# Mutating a nanobody against a Bet v I/Major latex protein domain-containing protein

Target, a Bet v I/Major latex protein domain-containing protein: MAVFTFEDEITSTLPPAKLYNAMKDADSLTPKIIDDVKSVEIVEGNGGPGTIKKLTIVEDGETKFILHKVEAIDEANYAYNYSVVGGVALPPTAEKITFETKLVEGPNGGSIGKLSMEKPSLSCTRWRQ

Starting nanobody, numbered sequentially along the chain: QVQLVESGGALVQPGGSLRLSCAASGFTFSSSDMRWYRQAPGKEREWVAGIESGDGSTSYEDSVEGRFTISRDDARNTVYLQMNSLKPEDTAVYYCAAVRYGFFYGAREYWGQGTQVTVSS

Predicted starting complex, target first:
Amino acid sequence: MAVFTFEDEITSTLPPAKLYNAMKDADSLTPKIIDDVKSVEIVEGNGGPGTIKKLTIVEDGETKFILHKVEAIDEANYAYNYSVVGGVALPPTAEKITFETKLVEGPNGGSIGKLSMEKPSLSCTRWRQ
Amino acid sequence: QVQLVESGGALVQPGGSLRLSCAASGFTFSSSDMRWYRQAPGKEREWVAGIESGDGSTSYEDSVEGRFTISRDDARNTVYLQMNSLKPEDTAVYYCAAVRYGFFYGAREYWGQGTQVTVSS
Repeated sequence: MAVFTFEDEITSTLPPAKLYNAMKDADSLTPKIIDDVKSVEIVEGNGGPGTIKKLTIVEDGETKFILHKVEAIDEANYAYNYSVVGGVALPPTAEKITFETKLVEGPNGGSIGKLSMEKPSLSCTRWRQ
Repeated sequence: QVQLVESGGALVQPGGSLRLSCAASGFTFSSSDMRWYRQAPGKEREWVAGIESGDGSTSYEDSVEGRFTISRDDARNTVYLQMNSLKPEDTAVYYCAAVRYGFFYGAREYWGQGTQVTVSS
């Protein structure tokens, strides 16, 4: 069974610890650090795995939201995994899209953020249970 | 700024064919997943078809599989929906959507304004 993967990188002038905490925590600092995101709030859970967060995005005067489910947190390695569970209409052949993120030190004390995403190939069934 | 402009909607008889187009601008089209949705009067918007960036894999809602074909032309920033063997149940406003992926938000959807397809004898 095959899966399709997408990878991306970002850079930030913030040190990894600061950027990681801004990403992990649902607080009012998020709009100052993360472009286009107006707010992040916890709507279910306590911040750990299973927590549902609502990201509010304002673009061109329109307000949209995205629901994330926290899948894994590994603070020691600046790793934060989540899935998108709402606000994006998924095809019926994909139950969820899971994102894995990790921060590493970048040049000049900043951060490099690495994103990895997997979704099932449209020609096969989901490979995990 | 992101724009998606659908075209090609028309009135057709049952059994007829239409080809919808969606011209995209304001984002990197070749790395975005593209989708078609439709909304019939009084109903919620429903997913119809999708085509992935990269390998171009496609998927379809059960009632249109075998009749509709989604395709993309990355050089022209355009996604298409070829609709064959049209039925009255296919009557709806058809919307083009783009999914962009990003480090902080994961996935974001953008929508066009729609094009009307009416299948009536």

Every structure described here, and every gain or loss, is a computational estimate rather than a measurement.

## G54M/F103V

G54M/F103V ranks far worse than the starting nanobody, which remains the template. In the template, Gly54 of CDR2 only grazes target Phe4, whereas Phe103 of CDR3 nestles among target Ile10, Met23, Thr101, Leu103 and Gly113 to Leu115. Valine probably underfills this largely nonpolar pocket, though the mutant has no reliable pose and Met54 may share the blame.

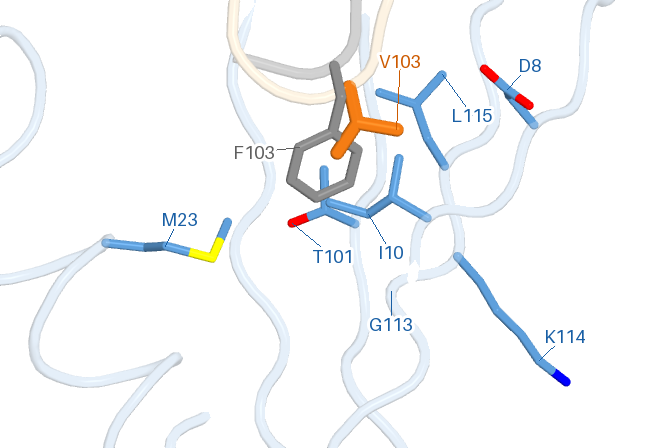
F103V, with the old side chain gray, the new one orange and target residues, including Ile10, Met23 and Leu115, blue. The close-ups each come from a single predicted structure, whose polar contacts are dashed; the description keeps to bonds found in a majority of the models.

## D55E/Y101R

With D55E/Y101R, the design ranks far worse and cannot be placed with certainty. The template's Asp55 rests against target Phe4, while its Tyr101 lies on target Phe6, Phe99 and Met117 and hydrogen-bonds to Lys119. Arginine would bring positive charge to a greasy surface beside that lysine, a plausible cost.

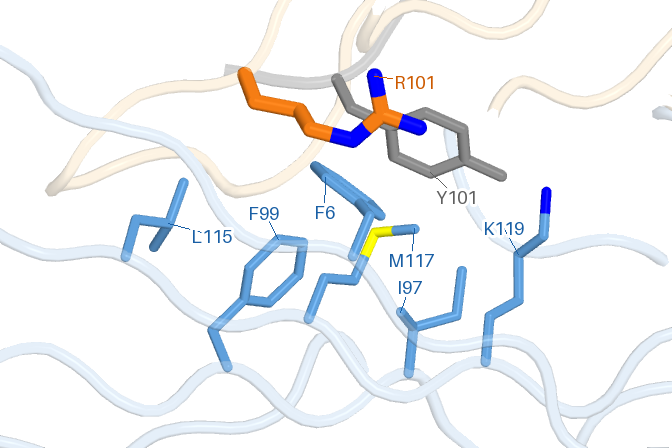
Y101R amid target Phe6, Phe99, Met117 and Lys119.

## D55M/V99W

The D55M/V99W mutant also ranks far worse, with no dependable pose. Binder Asp55 originally touches target Phe4, and Val99 in CDR3 has no lasting target contact. Tryptophan might crowd the loop, but the contacts do not explain the result.

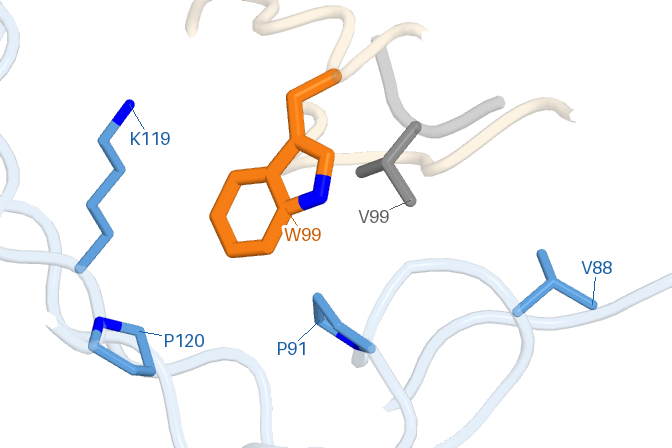
V99W with target Val88, Pro91, Lys119 and Pro120.

## F104V/E109F

F104V/E109F, both in CDR3, ranks far worse and leaves the complex ill-defined. The template's Phe104 sits against target Ile10, Leu19, Met23 and Ile34, a hydrophobic cluster that valine may be too short to reach. Its Glu109 touches target Val88 and Ala89 and hydrogen-bonds to the latter's backbone, which a phenyl ring cannot do. Either change could be responsible.

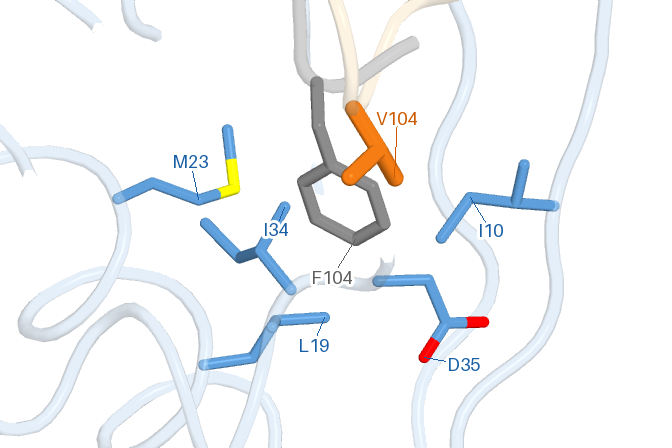
F104V, laid onto the template's pose, with target Ile10, Leu19, Met23 and Ile34.

## Y105F/A107P

Y105F/A107P yields a mutant that ranks far worse and has no trustworthy placement. Binder Tyr105 originally hydrogen-bonds to target His68 through its backbone, while Ala107 brushes target Ile66, Val84, Val88 and Phe99. Phenylalanine could keep that bond, so suspicion falls on proline, which restricts the backbone and may distort CDR3.

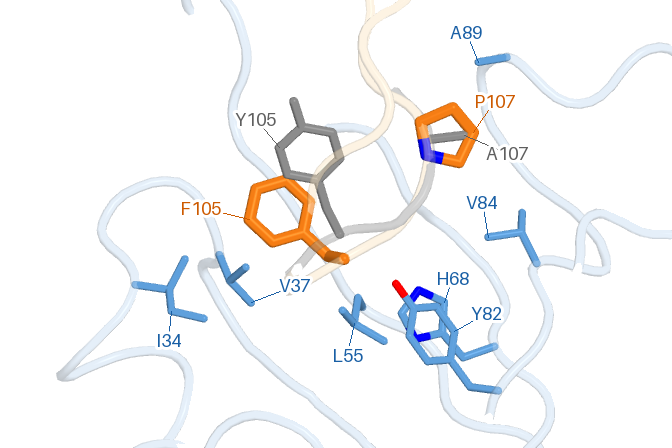
Y105F/A107P with target His68, Tyr82, Val84 and Ala89.

## S32A/S53H/E109L

S32A/S53H/E109L ranks better and becomes the template. Binder residue 32 makes no persistent contact before or after, and His53 only skims target Phe4 and Phe6. Leu109 gives up the glutamate residue's hydrogen bonds to target Lys64 and Ala89 but still leans on Val88 and Ala89. An aliphatic side chain plausibly suits this nonpolar patch better than a charge, although no mutation can be credited alone.

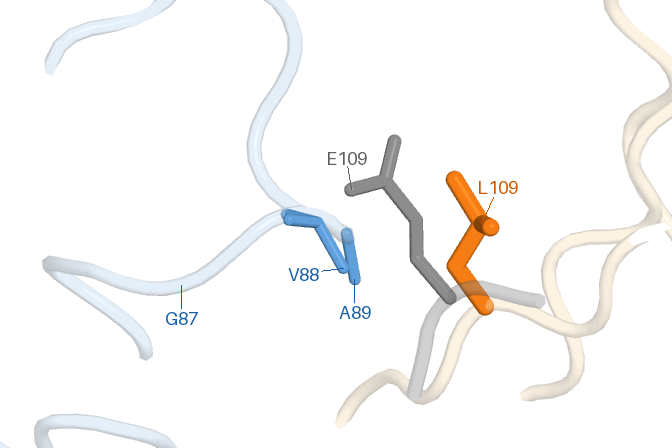
E109L beside target Gly87, Val88 and Ala89.

## D55I/Y101W/Y105W

Against the new template, D55I/Y101W/Y105W ranks far worse. Binder residue 55 loses target Phe4, and Trp101 keeps target Phe6, Phe99 and Met117 but leaves Lys119. Trp105 merely preserves the backbone bond to target His68. Elsewhere, binder Arg35 and Leu109 lose contacts with target Ala89 and Val88 respectively, suggesting that the larger rings shift the fit.

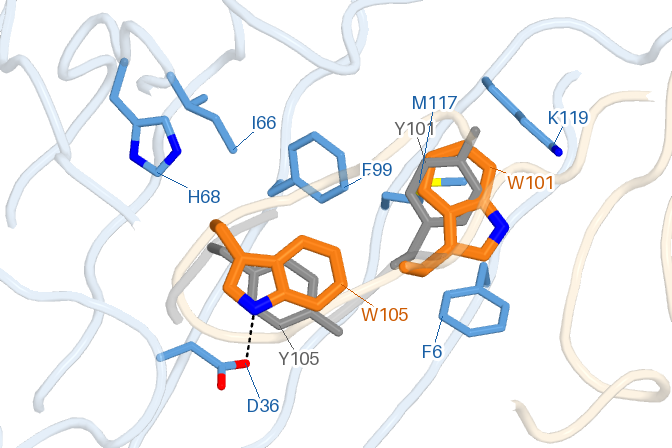
Y101W/Y105W with target Phe6, His68, Phe99, Met117 and Lys119.

## R100L/Y105V

The CDR3 pair R100L/Y105V ranks better, and both mutations are carried forward. Binder residue 100 has no stable target contact in either form, and Val105 retains the backbone bond to target His68, which evidently needs no aromatic ring. Binder Trp47 gains target Thr93, and the Leu109 backbone now bonds to target Lys64. The loop may settle more comfortably, but the mutated residues' own contacts do not account for the gain.

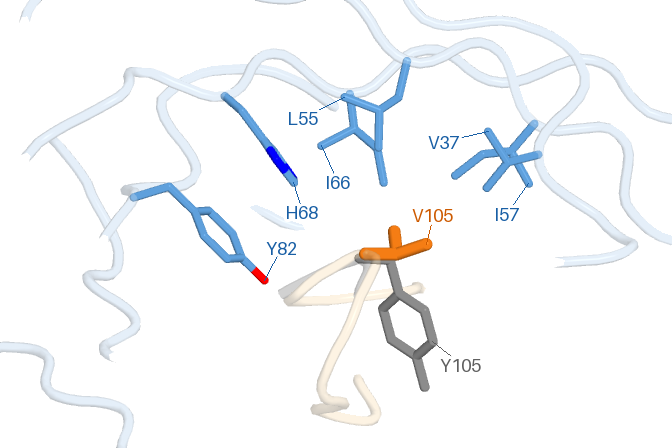
Y105V with target Val37, Leu55, Ile57 and His68.

## A107L/R108K

A107L/R108K ranks worse. Binder Leu107 presses on target Val84, Ala89 and Phe99, which alanine only brushes. However, Arg108 forms salt bridges with both target Asp36 and Glu59, and lysine keeps only the first. Hydrogen bonds to target Val88 and Lys64 also disappear. Arginine's broad guanidinium group may be better at spanning two carboxylates, or leucine may displace the loop.

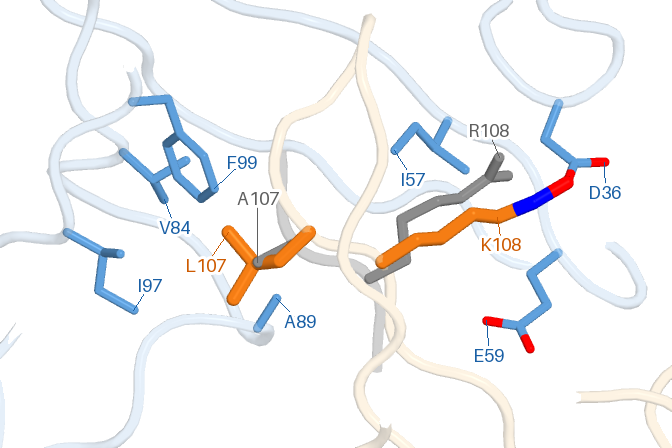
A107L/R108K with target Asp36, Glu59, Val84, Ala89 and Phe99.

## S57D/G102F

With S57D/G102F, the nanobody again ranks worse. In CDR2, Asp57 replaces serine's faint contacts with hydrogen bonds to target Ser121 and Ser123. In CDR3, Phe102 scarcely meets target Tyr82, Phe99 and Leu115, just like the glycine before it. The contacts leave the decline unexplained, though desolvating a charge or losing glycine's flexibility could contribute.

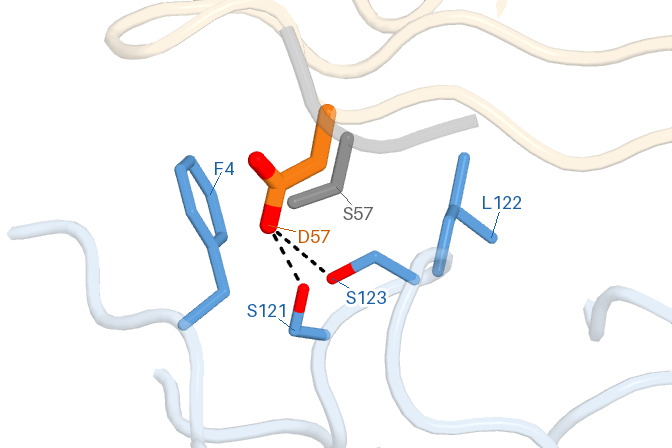
S57D beside target Ser121, Leu122 and Ser123.

## F103I/L109Y

F103I/L109Y ranks far worse, and no credible complex emerges. Isoleucine is hydrophobic, but its branched shape may not replace binder Phe103's flat ring between target Ile10, Met23 and Leu115. Tyrosine may also be too large where binder Leu109 meets target Val88 and Ala89.

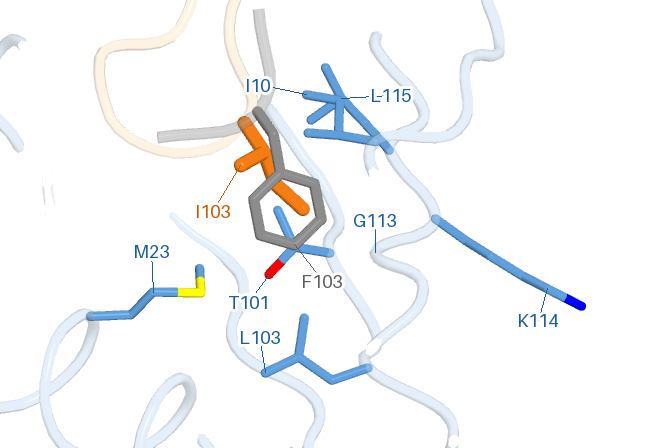
F103I amid target Ile10, Met23, Leu103 and Leu115.

## D33W/Y101M/V105H

The triple mutant D33W/Y101M/V105H ranks far worse, with an uncertain pose. It removes the CDR1 carboxylate that pairs with target Lys119, along with the CDR3 ring that covers target Phe6, Ile97, Phe99 and Met117. Both losses seem costly, whereas His105 could in principle keep valine's backbone bond to target His68.

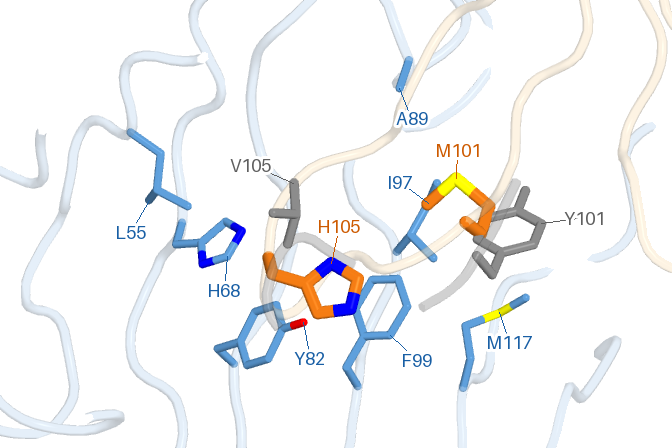
Y101M/V105H, laid onto the template's pose, with target His68, Ile97, Phe99 and Met117.

## G102M/G106S/L109F

G102M/G106S/L109F likewise ranks far worse and lacks a well-defined pose. In the template, Gly102 lies lightly against target Tyr82, Phe99 and Leu115, and the Gly106 backbone bonds to Tyr82. These glycines may permit a loop shape that side chains hinder. Phe109 also adds bulk where leucine meets target Val88 and Ala89.

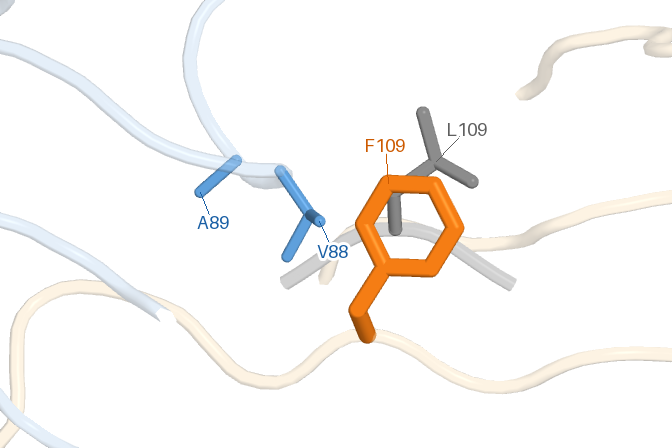
L109F beside target Val88 and Ala89.

## S31T/S59D/A107S

S31T/S59D/A107S ranks worse. Binder Thr31 firms up a contact with target Phe6, and Asp59 keeps target Leu122 while adding a salt bridge to Arg126. On the other side of the balance, Ser107 brings a hydroxyl near nonpolar target Ile66, Val84 and Phe99, and binder Trp47 loses target Thr93. These costs may outweigh the new ion pair.

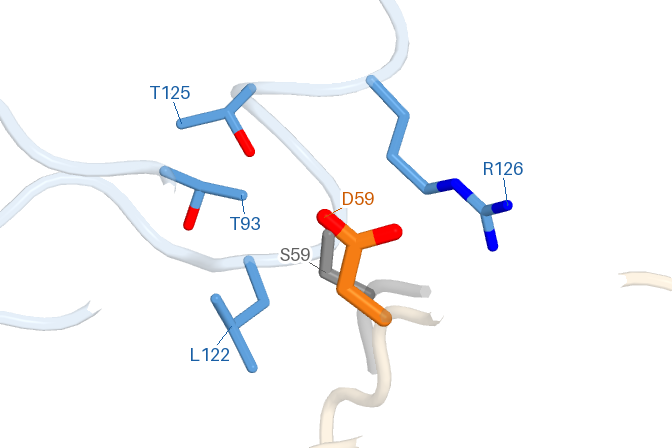
S59D with target Thr93, Leu122 and Arg126.

## H53A/S57N

H53A/S57N, both in CDR2, ranks better and takes over as the template. Ala53 sits against target Phe4, which histidine only skims. Asn57 hydrogen-bonds to target Ser121 and rests on Ser123, engaging them without the charge of the earlier aspartate. Binder Trp47 trades target Thr93 for Pro91 and Leu122, and Tyr101 trades target Phe99 for Phe4. Together, the mutations seem to seat CDR2 more snugly.

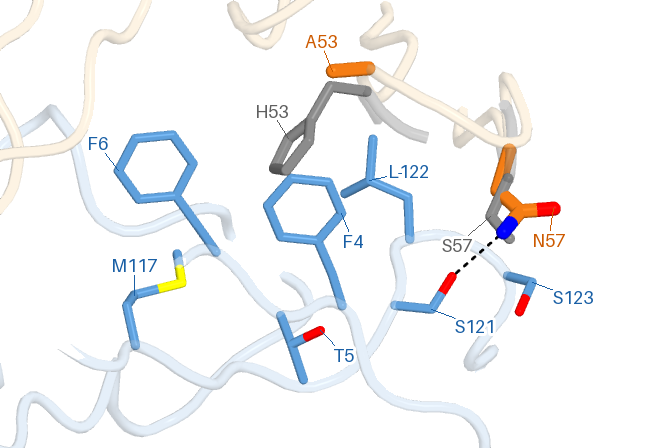
H53A/S57N with target Phe4, Ser121, Leu122 and Ser123.

## E52Y/Y110N

Compared with this template, E52Y/Y110N ranks worse. Binder Glu52 forms a salt bridge with target Lys119 and hydrogen bonds with Ser121 and the Leu122 backbone. Tyrosine still touches Lys119 and Leu122 but replaces this network with a bond to the target's Pro120 backbone. Binder Asn110, meanwhile, hardly reaches target Glu59, on which Tyr110 rests. Either loss could explain the decline.

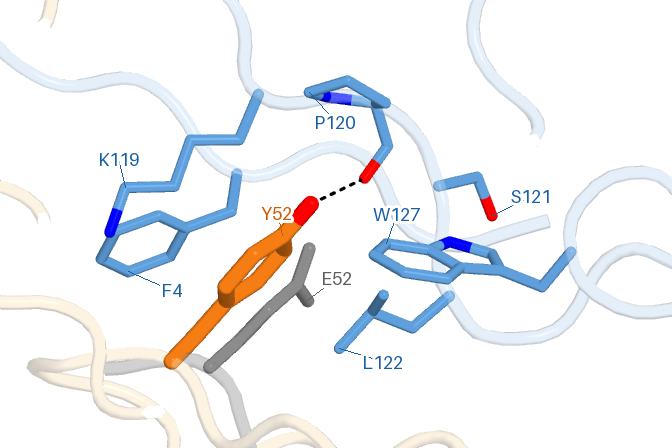
E52Y with target Lys119, Pro120, Ser121 and Leu122.

## F103N/L109R

F103N/L109R ranks far worse. Binder Asn103 makes a backbone bond to target Tyr82 but abandons the ring's contacts around Ile10, Met23 and Leu115. Arg109 gains a salt bridge to target Glu59, yet approaches the like charge of target Lys64. The vacated pocket is the likeliest cost, perhaps compounded by repulsion.

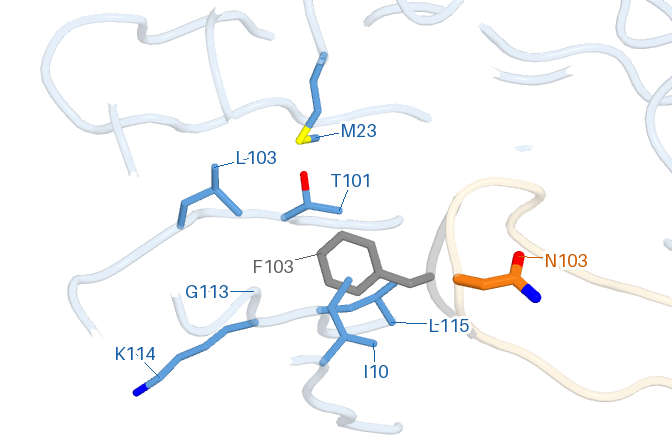
F103N with target Ile10, Met23, Thr101 and Leu115.

## N57W/F103D

The N57W/F103D mutant ranks far worse too. Binder Trp57 exchanges target Ser121 and Ser123 for Arg126, while Asp103 loses phenylalanine's pocket contacts and only grazes target Tyr82 and Leu115. A short, charged side chain is probably ill suited to this hydrophobic site.

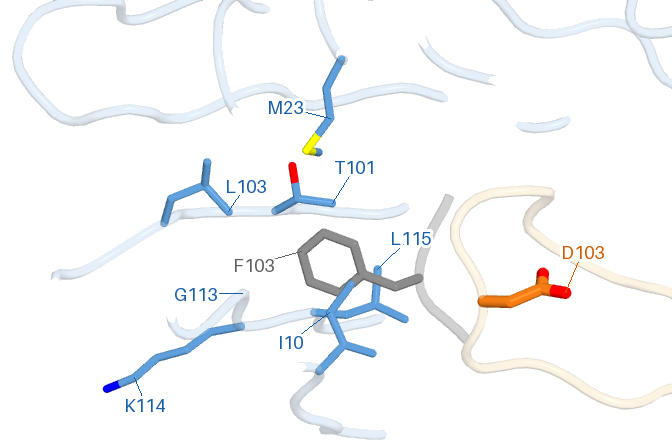
F103D with target Ile10, Met23, Leu103 and Leu115.

## The resulting design and what the target favors

The best design carries S32A/S53A/S57N/R100L/Y105V/E109L relative to the start. It ranks far better than the starting nanobody and has a well-defined predicted interface.

Final sequence: QVQLVESGGALVQPGGSLRLSCAASGFTFSSADMRWYRQAPGKEREWVAGIEAGDGNTSYEDSVEGRFTISRDDARNTVYLQMNSLKPEDTAVYYCAAVLYGFFVGARLYWGQGTQVTVSS

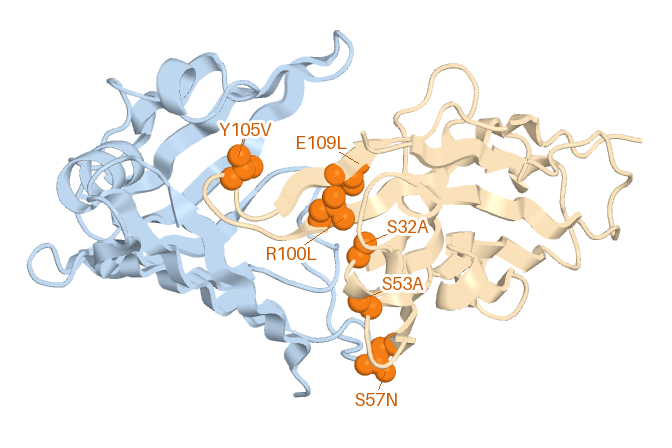
The final complex, with the target pale blue, the binder pale orange and side chains that differ from the start as orange spheres.

The predictions favor an aromatic core in CDR3: Phe103 in the target pocket lined by Ile10, Met23 and Leu115, Phe104 against target Leu19, Met23 and Ile34, and Tyr101 on target Phe4, Phe6 and Met117. Every mutant lacking Phe103 ranks far worse, although mutations always come in groups, so preferences at individual positions remain inferences.

Around this core, the favored binder keeps Gly102, Gly106 and Ala107 small, with the backbones of Val105 and Gly106 bonding to target His68 and Tyr82. Leucine at binder position 109 suits target Val88 and Ala89, whose backbones accept hydrogen bonds from binder Arg35.

The favored charges are complementary, with binder Asp33 and Glu52 meeting target Lys119, and binder Arg108 spanning target Asp36 and Glu59. In CDR2, a small Ala53 fits against target Phe4 and a neutral, polar Asn57 engages target Ser121, while framework Trp47 covers target Pro91, Pro92 and Leu122.

The predictions discourage shrinking or charging the aromatic anchors, enlarging the small CDR3 residues, and placing a ring or arginine at binder position 109. An added salt bridge or hydrogen bond does not by itself ensure a better rank.